# Mutating a minibinder against a GntR family regulator

The target is a DNA-binding transcriptional regulator of the GntR family from Actinomycetes, possibly shown only in part.

Target sequence: MSVPRALDRLEQGGQLAERTYEAVKSAILVNRLPPGTPLSVPELARQLGVSRSPVREAVQRLIYDGLATHAPNRGAEVSRVDIDDLRQLYLVREQLEGLAARLATEHLDADSLAGLREILAEHEAALATSSGEDILAHIDLDRRFHRTLRELAANPHLTAALEPMAGRSHFALHSLWRSPDAPRLALDEHRQIVEAMVAGDPELAAEAARRHIARLRTRLSQAKPLSPDPVGRRRRTNGPSVR

The site is largely helical and mixes aliphatic side chains with charged and polar ones. The binder is a 66-residue miniprotein.

Starting binder sequence: SLDFDLFNDEDFDEFAEILHRILVAFAGIDISEEEFERRMEEFRDEAIRRGQTRDQLIINFLYSLP

Backbone model:
């Protein structure tokens, strides 16, 4: 005999879309839903036993964040990786993250500085505990660092431009963090940005941020291309192969 | 961000149910609801003991799945 589903309360309270969004996002970020995975609103609504409206809302948020894309006649799917597209995206991201660091320097205070330093300390601690799971931790730390800068920059147009780029950038980070040196290099680069901000030099902070993104772009260009049949990864029938 | 409380039983149960259904629907995992819930609860208990964040709990749990 089934107990009444907890999800009935979520749907009645209007929170189901937010909970669904976060769960799908988490699964995407750890590659449990790999690039190209169909995100069928009817199927998920059926599995959850709820109406389609809150599920559709969640998927729309994933698309806004760059974690999913709308494919004509096929609905939504987890965003695909295209290395040339990512390199072009990083050229734009370079300039915008520079602006974010400049503006963030102008708004830096004790609380926001403490927050940035906490992220750097977590990053240093993660380097001390080497494991196969460090990649996911480093992706999270990178995302939080840049998000903190964007929030401190306090420019809604800049946030709107960068948020979708952050989602798509997550797919590149699985390849980038496989290099043994990459996590240490990123930490040093993040420290240079914070040091410039502490010095009260917005142009230096902008330059440090641009340099950091340019170095990530260079590392991405040097990363091994995804193969059509990567070791330990399940192949998706409806996704293009990336070489 | 997500508005559930790691230590609130209703929020945790709701998130666990949604996550299970997403993985069944989209990733094709073959794990019973009972086993999924038991493993989620083990990871919740560990997260509480170690002072892990909600995101750390979710990442560690998802990584642990077959």
């Amino acid at each position: 005999m089934s107990v009444p589903r907890a999800l009935d309360r979520l749907e009645q309270g209007g929170q189901l879309a937010e909970r669904t969004y976060e769960a799908v996002k988490s699964a995407i970020l750890v590659n449990r839903l790999p690039p190209g995975t169909p995100l069928s609103v009817p199927e998920l609504a059926r599995q959850l036993g709820v109406s389609r409206s809150p599920v559709r809302e969640a998927v729309q948020r994933l698309i806004y964040d760059g974690l999913a894309t709308h494919a004509p006649n096929r609905g939504a799917e987890v965003s695909r990786v295209d290395i040339d597209d990512l390199r072009q995206l990083y050229l734009v991201r370079e300039q915008l993250e520079g602006l974010a660091a400049r503006l963030a320097t102008e708004h830096l205070d004790a609380d926001s500085l403490a927050g940035l330093r906490e992220i750097l300390a977590e990053h240093e601690a993660a380097l001390a505990t080497s494991s196969g799971e460090d990649i996911l931790a480093h992706i999270d730390l990178d995302r939080r660092f840049h998000r903190t800068l964007r929030e401190l920059a306090a420019n809604p147009h800049l946030t709107a431009a960068l948020e979708p780029m952050a989602g798509r950038s997550h797919f590149a980070l699985h390849s980038l963090w496989r290099s043994p040196d990459a996590p240490r290099l990123a930490l040093d680069e993040h420290r240079q940005i914070v040091e410039a901000m502490v010095a009260g030099d917005p142009e230096l902070a902008a330059e440090a941020a641009r340099r950091h993104i340019a170095r990530l772009r260079t590392r991405l260009s040097q990363a091994k291309p995804l193969s059509p049949d990567p070791v330990g990864r399940r192949r998706r029938t409806n996704g293009p192969s990336v070489r | 961000s997500l508005d559930f409380d790691l230590f609130n039983d209703e929020d945790f149960d709701e998130f666990a149910e949604i996550l299970h259904r997403i993985l069944v629907a989209f990733a094709g995992i073959d794990i019973s609801e009972e086993e999924f819930e038991r493993r989620m609860e083990e990871f919740r208990d560990e997260a509480i003991r170690r002072g892990q964040t909600r995101d750390q709990l979710i990442i560690n749990f998802l990584y642990s799945l077959p």

Every structure and outcome here is a computer prediction, and no binding has been measured. Each variant is compared with the parent sequence, the best design up to that point.

## E10D+R21Q+L65F

The starting binder has no reliable placement on the target, so its residues have no known partners. This variant shortens an acid and removes a positive charge in helix 1, and puts an aromatic ring near the C-terminus. It is predicted to impair binding. Its placement is also uncertain, leaving no structural explanation.

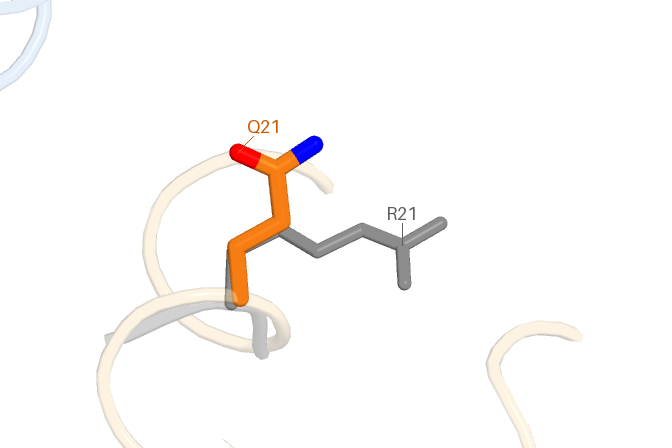
R21Q, with the parent overlaid on the variant's pose and no target residue near enough to draw; close-ups show old side chains in gray, new ones in orange and target residues in blue. Here and below, any dashes link polar atoms that lie close in one sampled model; only those that persist from model to model count as bonds in the text.

## D11P+R21Q+L65Q

Here R21Q comes with a proline in helix 1 and a terminal-loop glutamine, again at positions without defined contacts. Predicted binding is essentially unchanged. P11 lies against target R19, Q21 meets target L48 and Q65 grazes target R32, but these contacts bring no clear advantage, and the parent sequence stays.

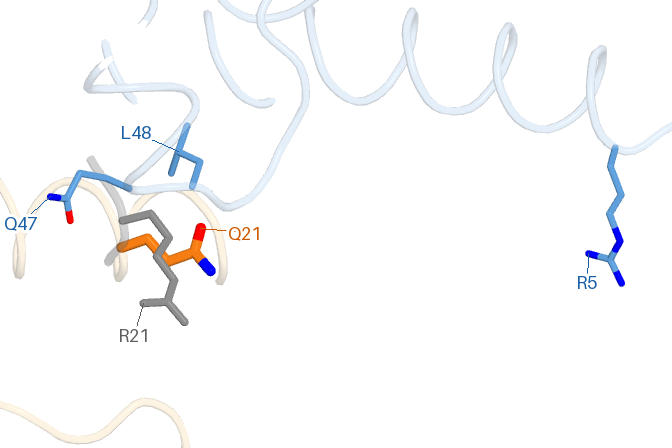
R21Q beside target R5, Q47 and L48.

## L2Y+I22E

Two aliphatic residues with no established partners become a tyrosine and an acid. The result is a poorer predicted binder that still lacks a dependable pose. Burying a charge at position 22 could be costly, but that is conjecture.

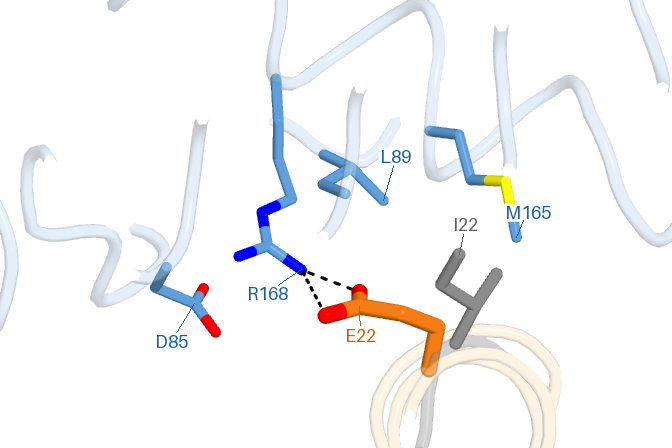
I22E near target D85, L89, M165 and R168, with the parent overlaid on the variant's pose.

## L23F+A27E

Both mutations enlarge helix 1 residues whose contacts are unknown, and one adds a negative charge. Affinity is expected to stay about the same. The binder's position remains unresolved, and neither mutation is kept.

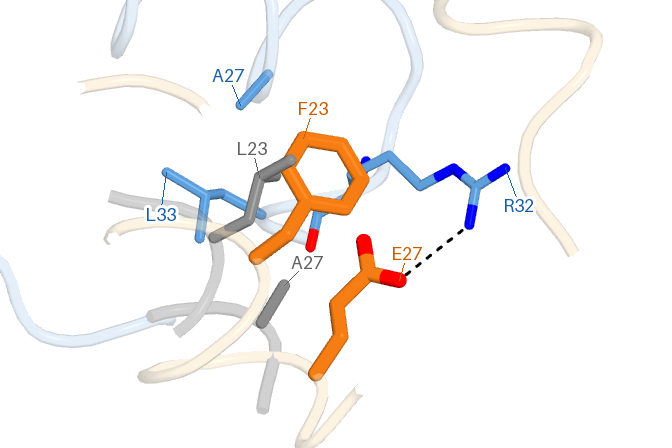
A27E and L23F with target A27, R32 and L33.

## A27S+L65V

Binder A27 gains a hydroxyl and L65 becomes smaller and β-branched, with neither starting from a known contact. These modest changes leave predicted binding where it was and define no interface.

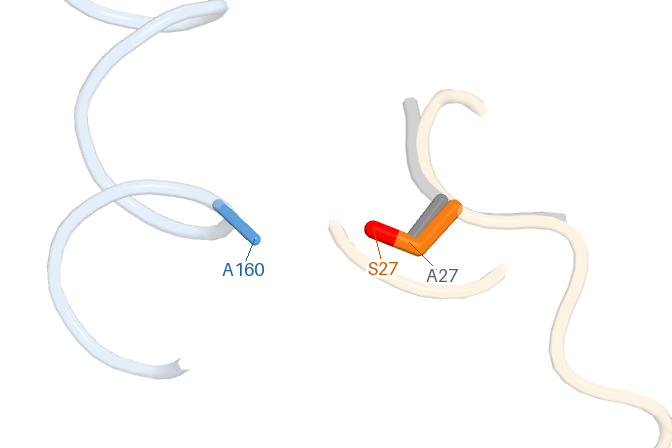
A27S near target A160, with the parent overlaid on the variant's pose.

## E14K+P66L

This pair reverses a charge in helix 1 and replaces the final proline, both without assigned partners. The complex is predicted to be about as stable as before. Its geometry is still uncertain, and the starting sequence remains the parent.

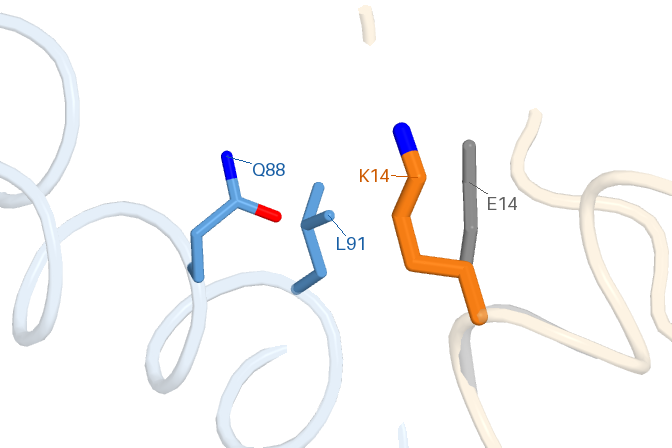
E14K near target Q88 and L91, with the parent overlaid on the variant's pose.

## I18Q+A27L

In helix 1, still without known contacts, I18 turns polar and A27 becomes a larger hydrophobe. The combination is expected to reduce affinity. With no trustworthy pose for either sequence, the cause cannot be traced.

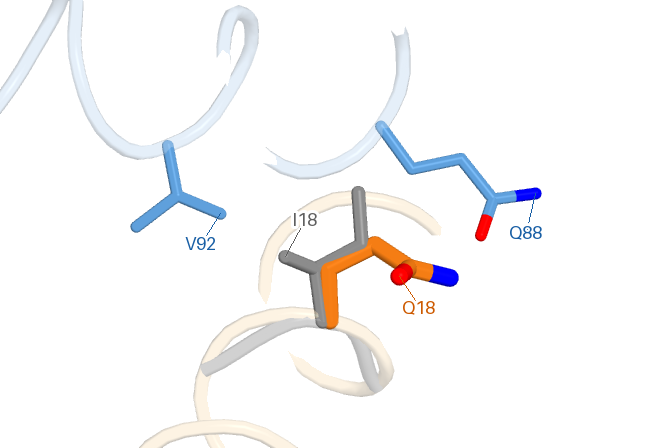
I18Q near target Q88 and V92, with the parent overlaid on the variant's pose.

## E14S+F15L+D55Y

Two acids are replaced, E14 in helix 1 and D55 in helix 3, and F15 becomes leucine. None has a defined partner in the parent sequence. This variant is predicted to improve binding and becomes the new parent.

S14 now rests against target L10, L15 against target A23 and Y55 against target L29. Removing charges may let both helices settle onto nonpolar surface, although the three contributions cannot be separated.

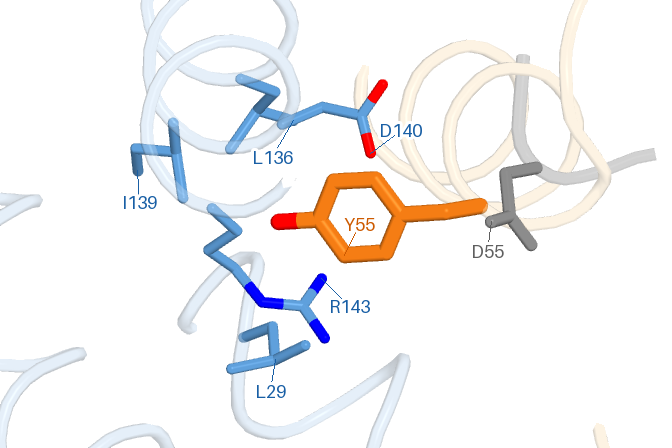
D55Y among target L29, L136, I139, D140 and R143.

## E33D+I59N+Y63R

In helix 3, binder I59 and Y63 both contact target V30 and L136, and I59 also reaches target S26. E33, in helix 2, has no consistent partner. Mutating all three is predicted to destabilize the complex severely. The binder loses its defined placement, so contacts cannot show which mutation is responsible.

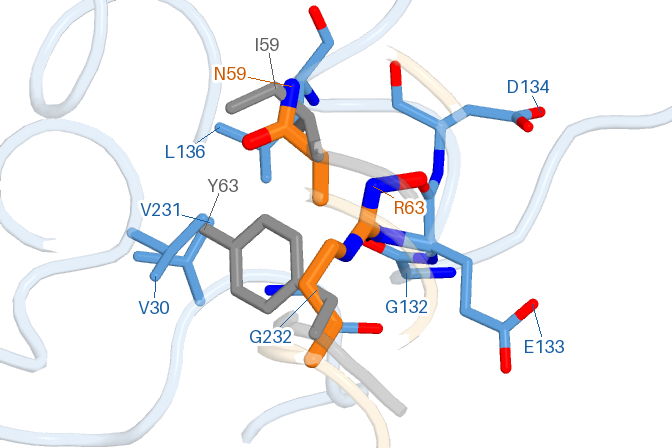
Y63R and I59N with target V30, G132, E133, D134, L136, V231 and G232.

## L19Q+Y63F

Binder L19 sits against target A23, while Y63 covers target V30 and L136. Making the first polar and removing the hydroxyl from the second gives a much poorer predicted binder, with no reliable pose. Glutamine may suit the nonpolar A23 surface badly, but Y63F could also contribute.

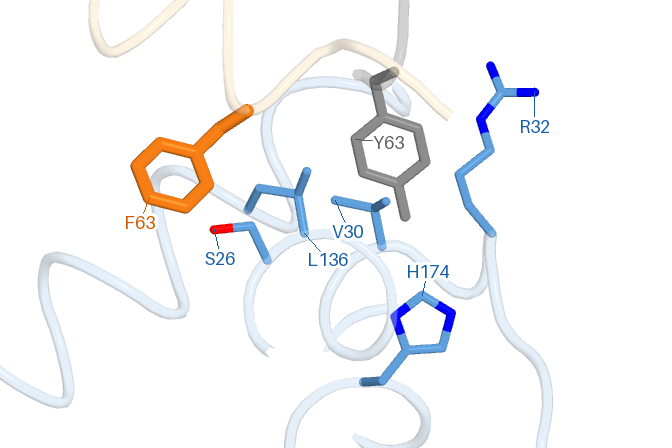
Y63F near target S26, V30, R32, L136 and H174, with the variant overlaid on the parent's pose.

## I59N+Y63R

The two helix 3 mutations return with E33 left intact, again replacing side chains that lie on target V30 and L136. They are predicted to strengthen binding greatly, and both are carried forward.

N59 hydrogen-bonds to the backbone of target E133, I135 and L136, and R63 lies along target E133. An amide can satisfy exposed backbone groups as isoleucine cannot, and arginine complements an acidic loop, which plausibly explains the gain. Binder Q52 also acquires a hydrogen bond to the backbone of target T129.

Only E33D separates this variant from the earlier triple mutant. The large predicted difference is not explained by contacts, since E33 has no steady partner.

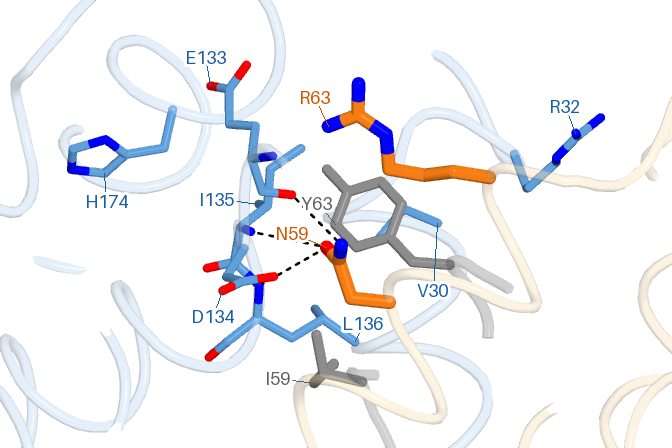
I59N and Y63R with target V30, R32, E133, D134, I135, L136 and H174.

## S1D+A27N

Binder S1 only brushes target E18, E22 and K25, and A27 is marginally in contact with target R32 and L33. Mutating both is predicted to weaken binding.

N27 does form hydrogen bonds with target R32, while D1 lies loosely near target R143 and R147. The acid may push the N-terminus away from the two glutamates. Added hydrogen bonds do not guarantee a predicted gain.

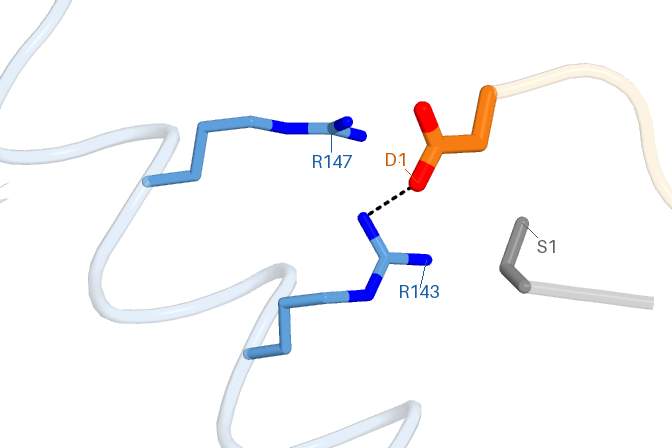
S1D near target R143 and R147, with the parent overlaid on the variant's pose.

## F4D+E17Y+R21V

Binder F4 lies against target R19 and E22, and E17 forms a salt bridge with target R5 while touching L7. Binder R21 contacts target L48 and hydrogen-bonds to the Q47 backbone, though it sits near the like-charged R5.

Replacing all three is expected to reduce affinity sharply, and the pose becomes uncertain. Exchanging the F4 ring for an acid beside target E22 is one possible cause among several.

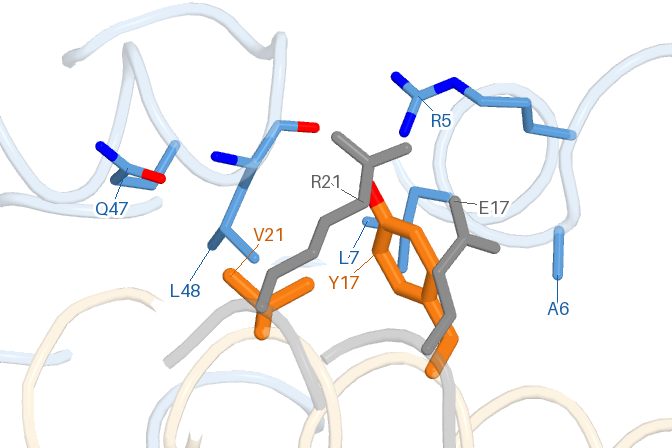
R21V and E17Y near target R5, A6, L7, Q47 and L48, with the variant overlaid on the parent's pose.

## D3E+L15P+A25I

Binder D3 has no regular partner, whereas L15 touches target A23 and A25 touches target Q47. This triple mutation is predicted to impair binding severely, leaving no dependable placement. Proline lacks the backbone NH needed within a helix and probably distorts helix 1, while isoleucine may crowd the space around position 25.

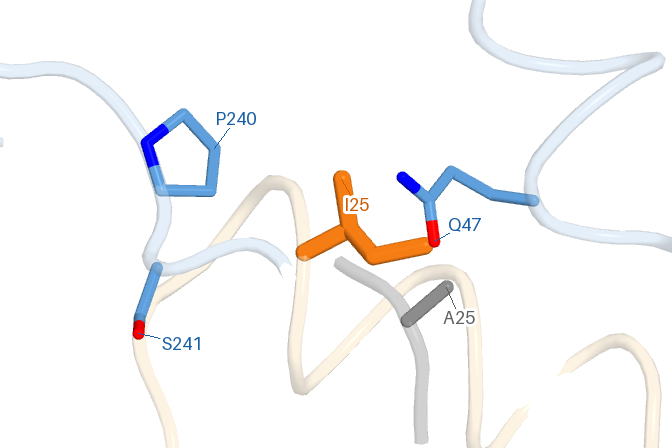
A25I with target Q47, P240 and S241.

## R21V+A27G

Binder R21, which reaches target L48 and the Q47 backbone, is shortened, and A27 loses its methyl at the edge of target R32 and L33. The pair is predicted to destabilize the complex.

V21 still touches target Q47 and L48 and relieves the repulsion with R5, but its side chain cannot hydrogen-bond. Farther away, binder Q52, N59 and N60 each lose a hydrogen bond. Valine and glycine are both weaker helix formers, so the binder may shift as a whole.

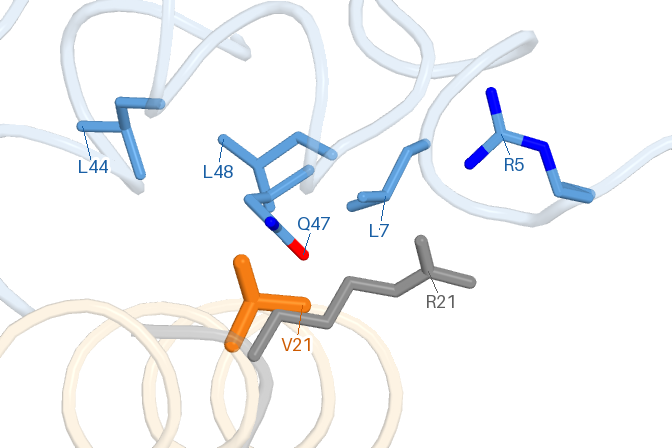
R21V among target R5, L7, L44, Q47 and L48.

## L15F+E17F

Binder L15, against target A23, reverts to its original phenylalanine. E17, which pairs with target R5 and touches L7, also becomes phenylalanine. This is a better predicted binder and takes over as the parent sequence.

F15 spans target E22 and A23, and F17 meets target V3, L7 and L48. Binder I22 gains contacts with target A23 and L44, although a few contacts elsewhere disappear. Covering this hydrophobic patch apparently outweighs the lost salt bridge, but neither ring is tested alone.

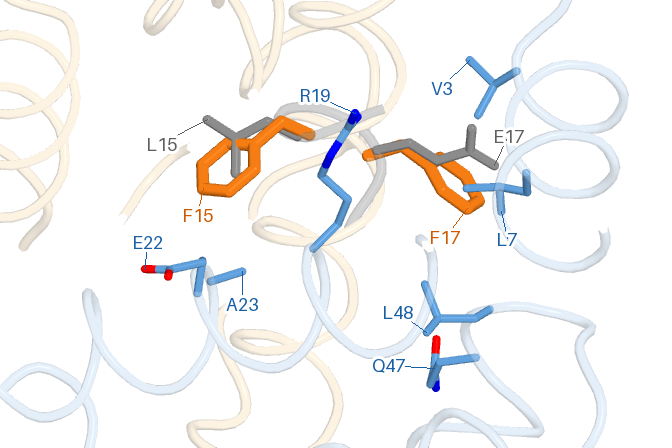
E17F and L15F with target V3, L7, R19, E22, A23, Q47 and L48.

## S1K+R50N

The backbone of binder S1 now hydrogen-bonds to target E22. R50, in helix 2, bonds to the backbone of target S130 and lies against S131. Changing both is expected to reduce affinity.

K1 ends up near the like-charged target R147, N50 scarcely reaches target T129, and binder Q52 loses its bond to target S131. Both charge repulsion and a looser hold on the loop are plausible causes.

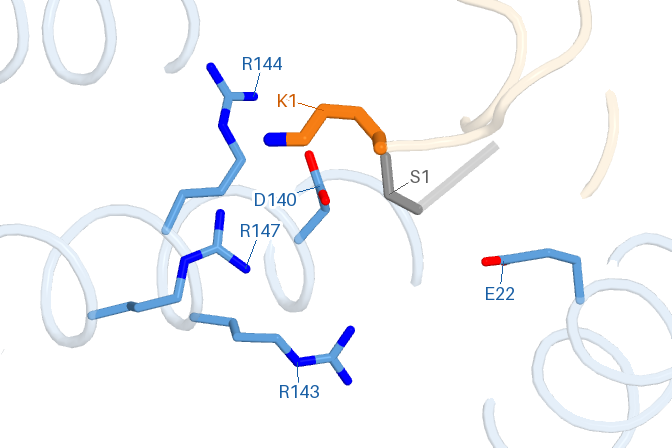
S1K with target E22, D140, R143, R144 and R147.

## S14F+I58H

Binder S14 makes only glancing contact with target A6, L7, L10 and R19, while I58 in helix 3 rests on target L136. Introducing two rings is predicted to weaken binding greatly.

F14 contacts target L10 and R19, and H58 keeps L136 while hydrogen-bonding to target S26. However, binder S1 and L2 lose target E22, and binder L19 loses target A23. The bulkier residues may lever the binder out of its earlier fit.

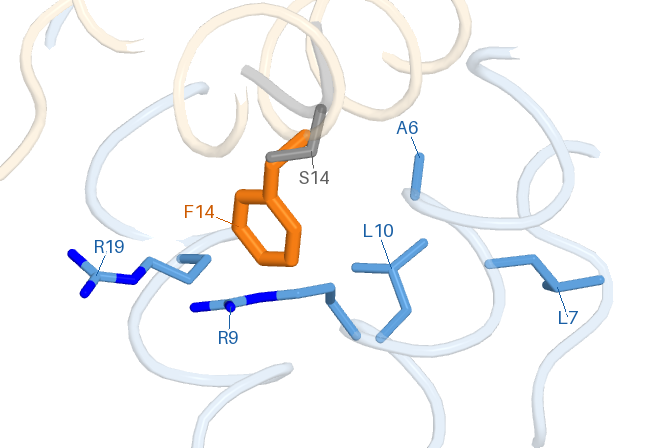
S14F among target A6, L7, R9, L10 and R19.

## The final design

The best design overall comes from the L15F+E17F variant and differs from the start by E14S+E17F+D55Y+I59N+Y63R. It is a far better predicted binder, with a confidently modelled interface.

Final binder sequence: SLDFDLFNDEDFDSFAFILHRILVAFAGIDISEEEFERRMEEFRDEAIRRGQTRYQLINNFLRSLP

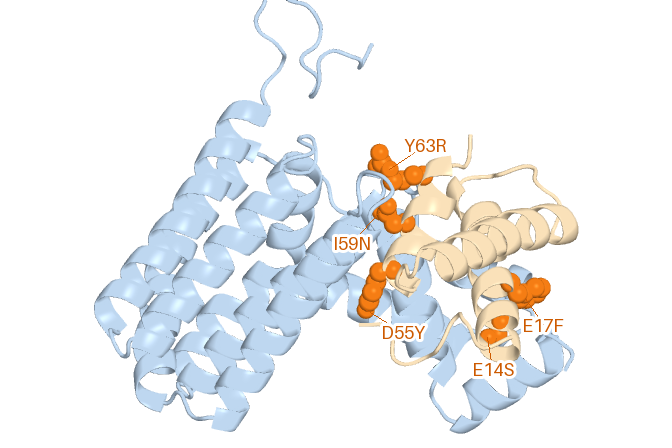
The final complex, with the target in pale blue, the binder in pale orange and side chains that differ from the start as orange spheres.

## What the target wants

The predictions favor a hydrophobic face on helix 1. Binder F17 and I18 cover target L7 and L48, F15, L19 and I22 gather around target A23, and F26 reaches target L33, L39 and L44. At the rim, acidic E10 and D11 pair with target R9 and R19.

Around the target's 129–134 loop, polar side chains are favored. Binder R50, Q52, Q56, N59 and N60 supply hydrogen bonds, many to backbone atoms, and R63 forms a salt bridge with target E133. Beside them, binder Y55 and I58 cover target L136, with Y55 also bonding to D140.

The predictions favor keeping positions 14 and 25 small and retaining F4, R21 and E33. They argue against proline at 15, polar replacements at 18, 19 and 22, and either charge at position 1. Most of these cautions come from combined mutations, so they are leads to test individually.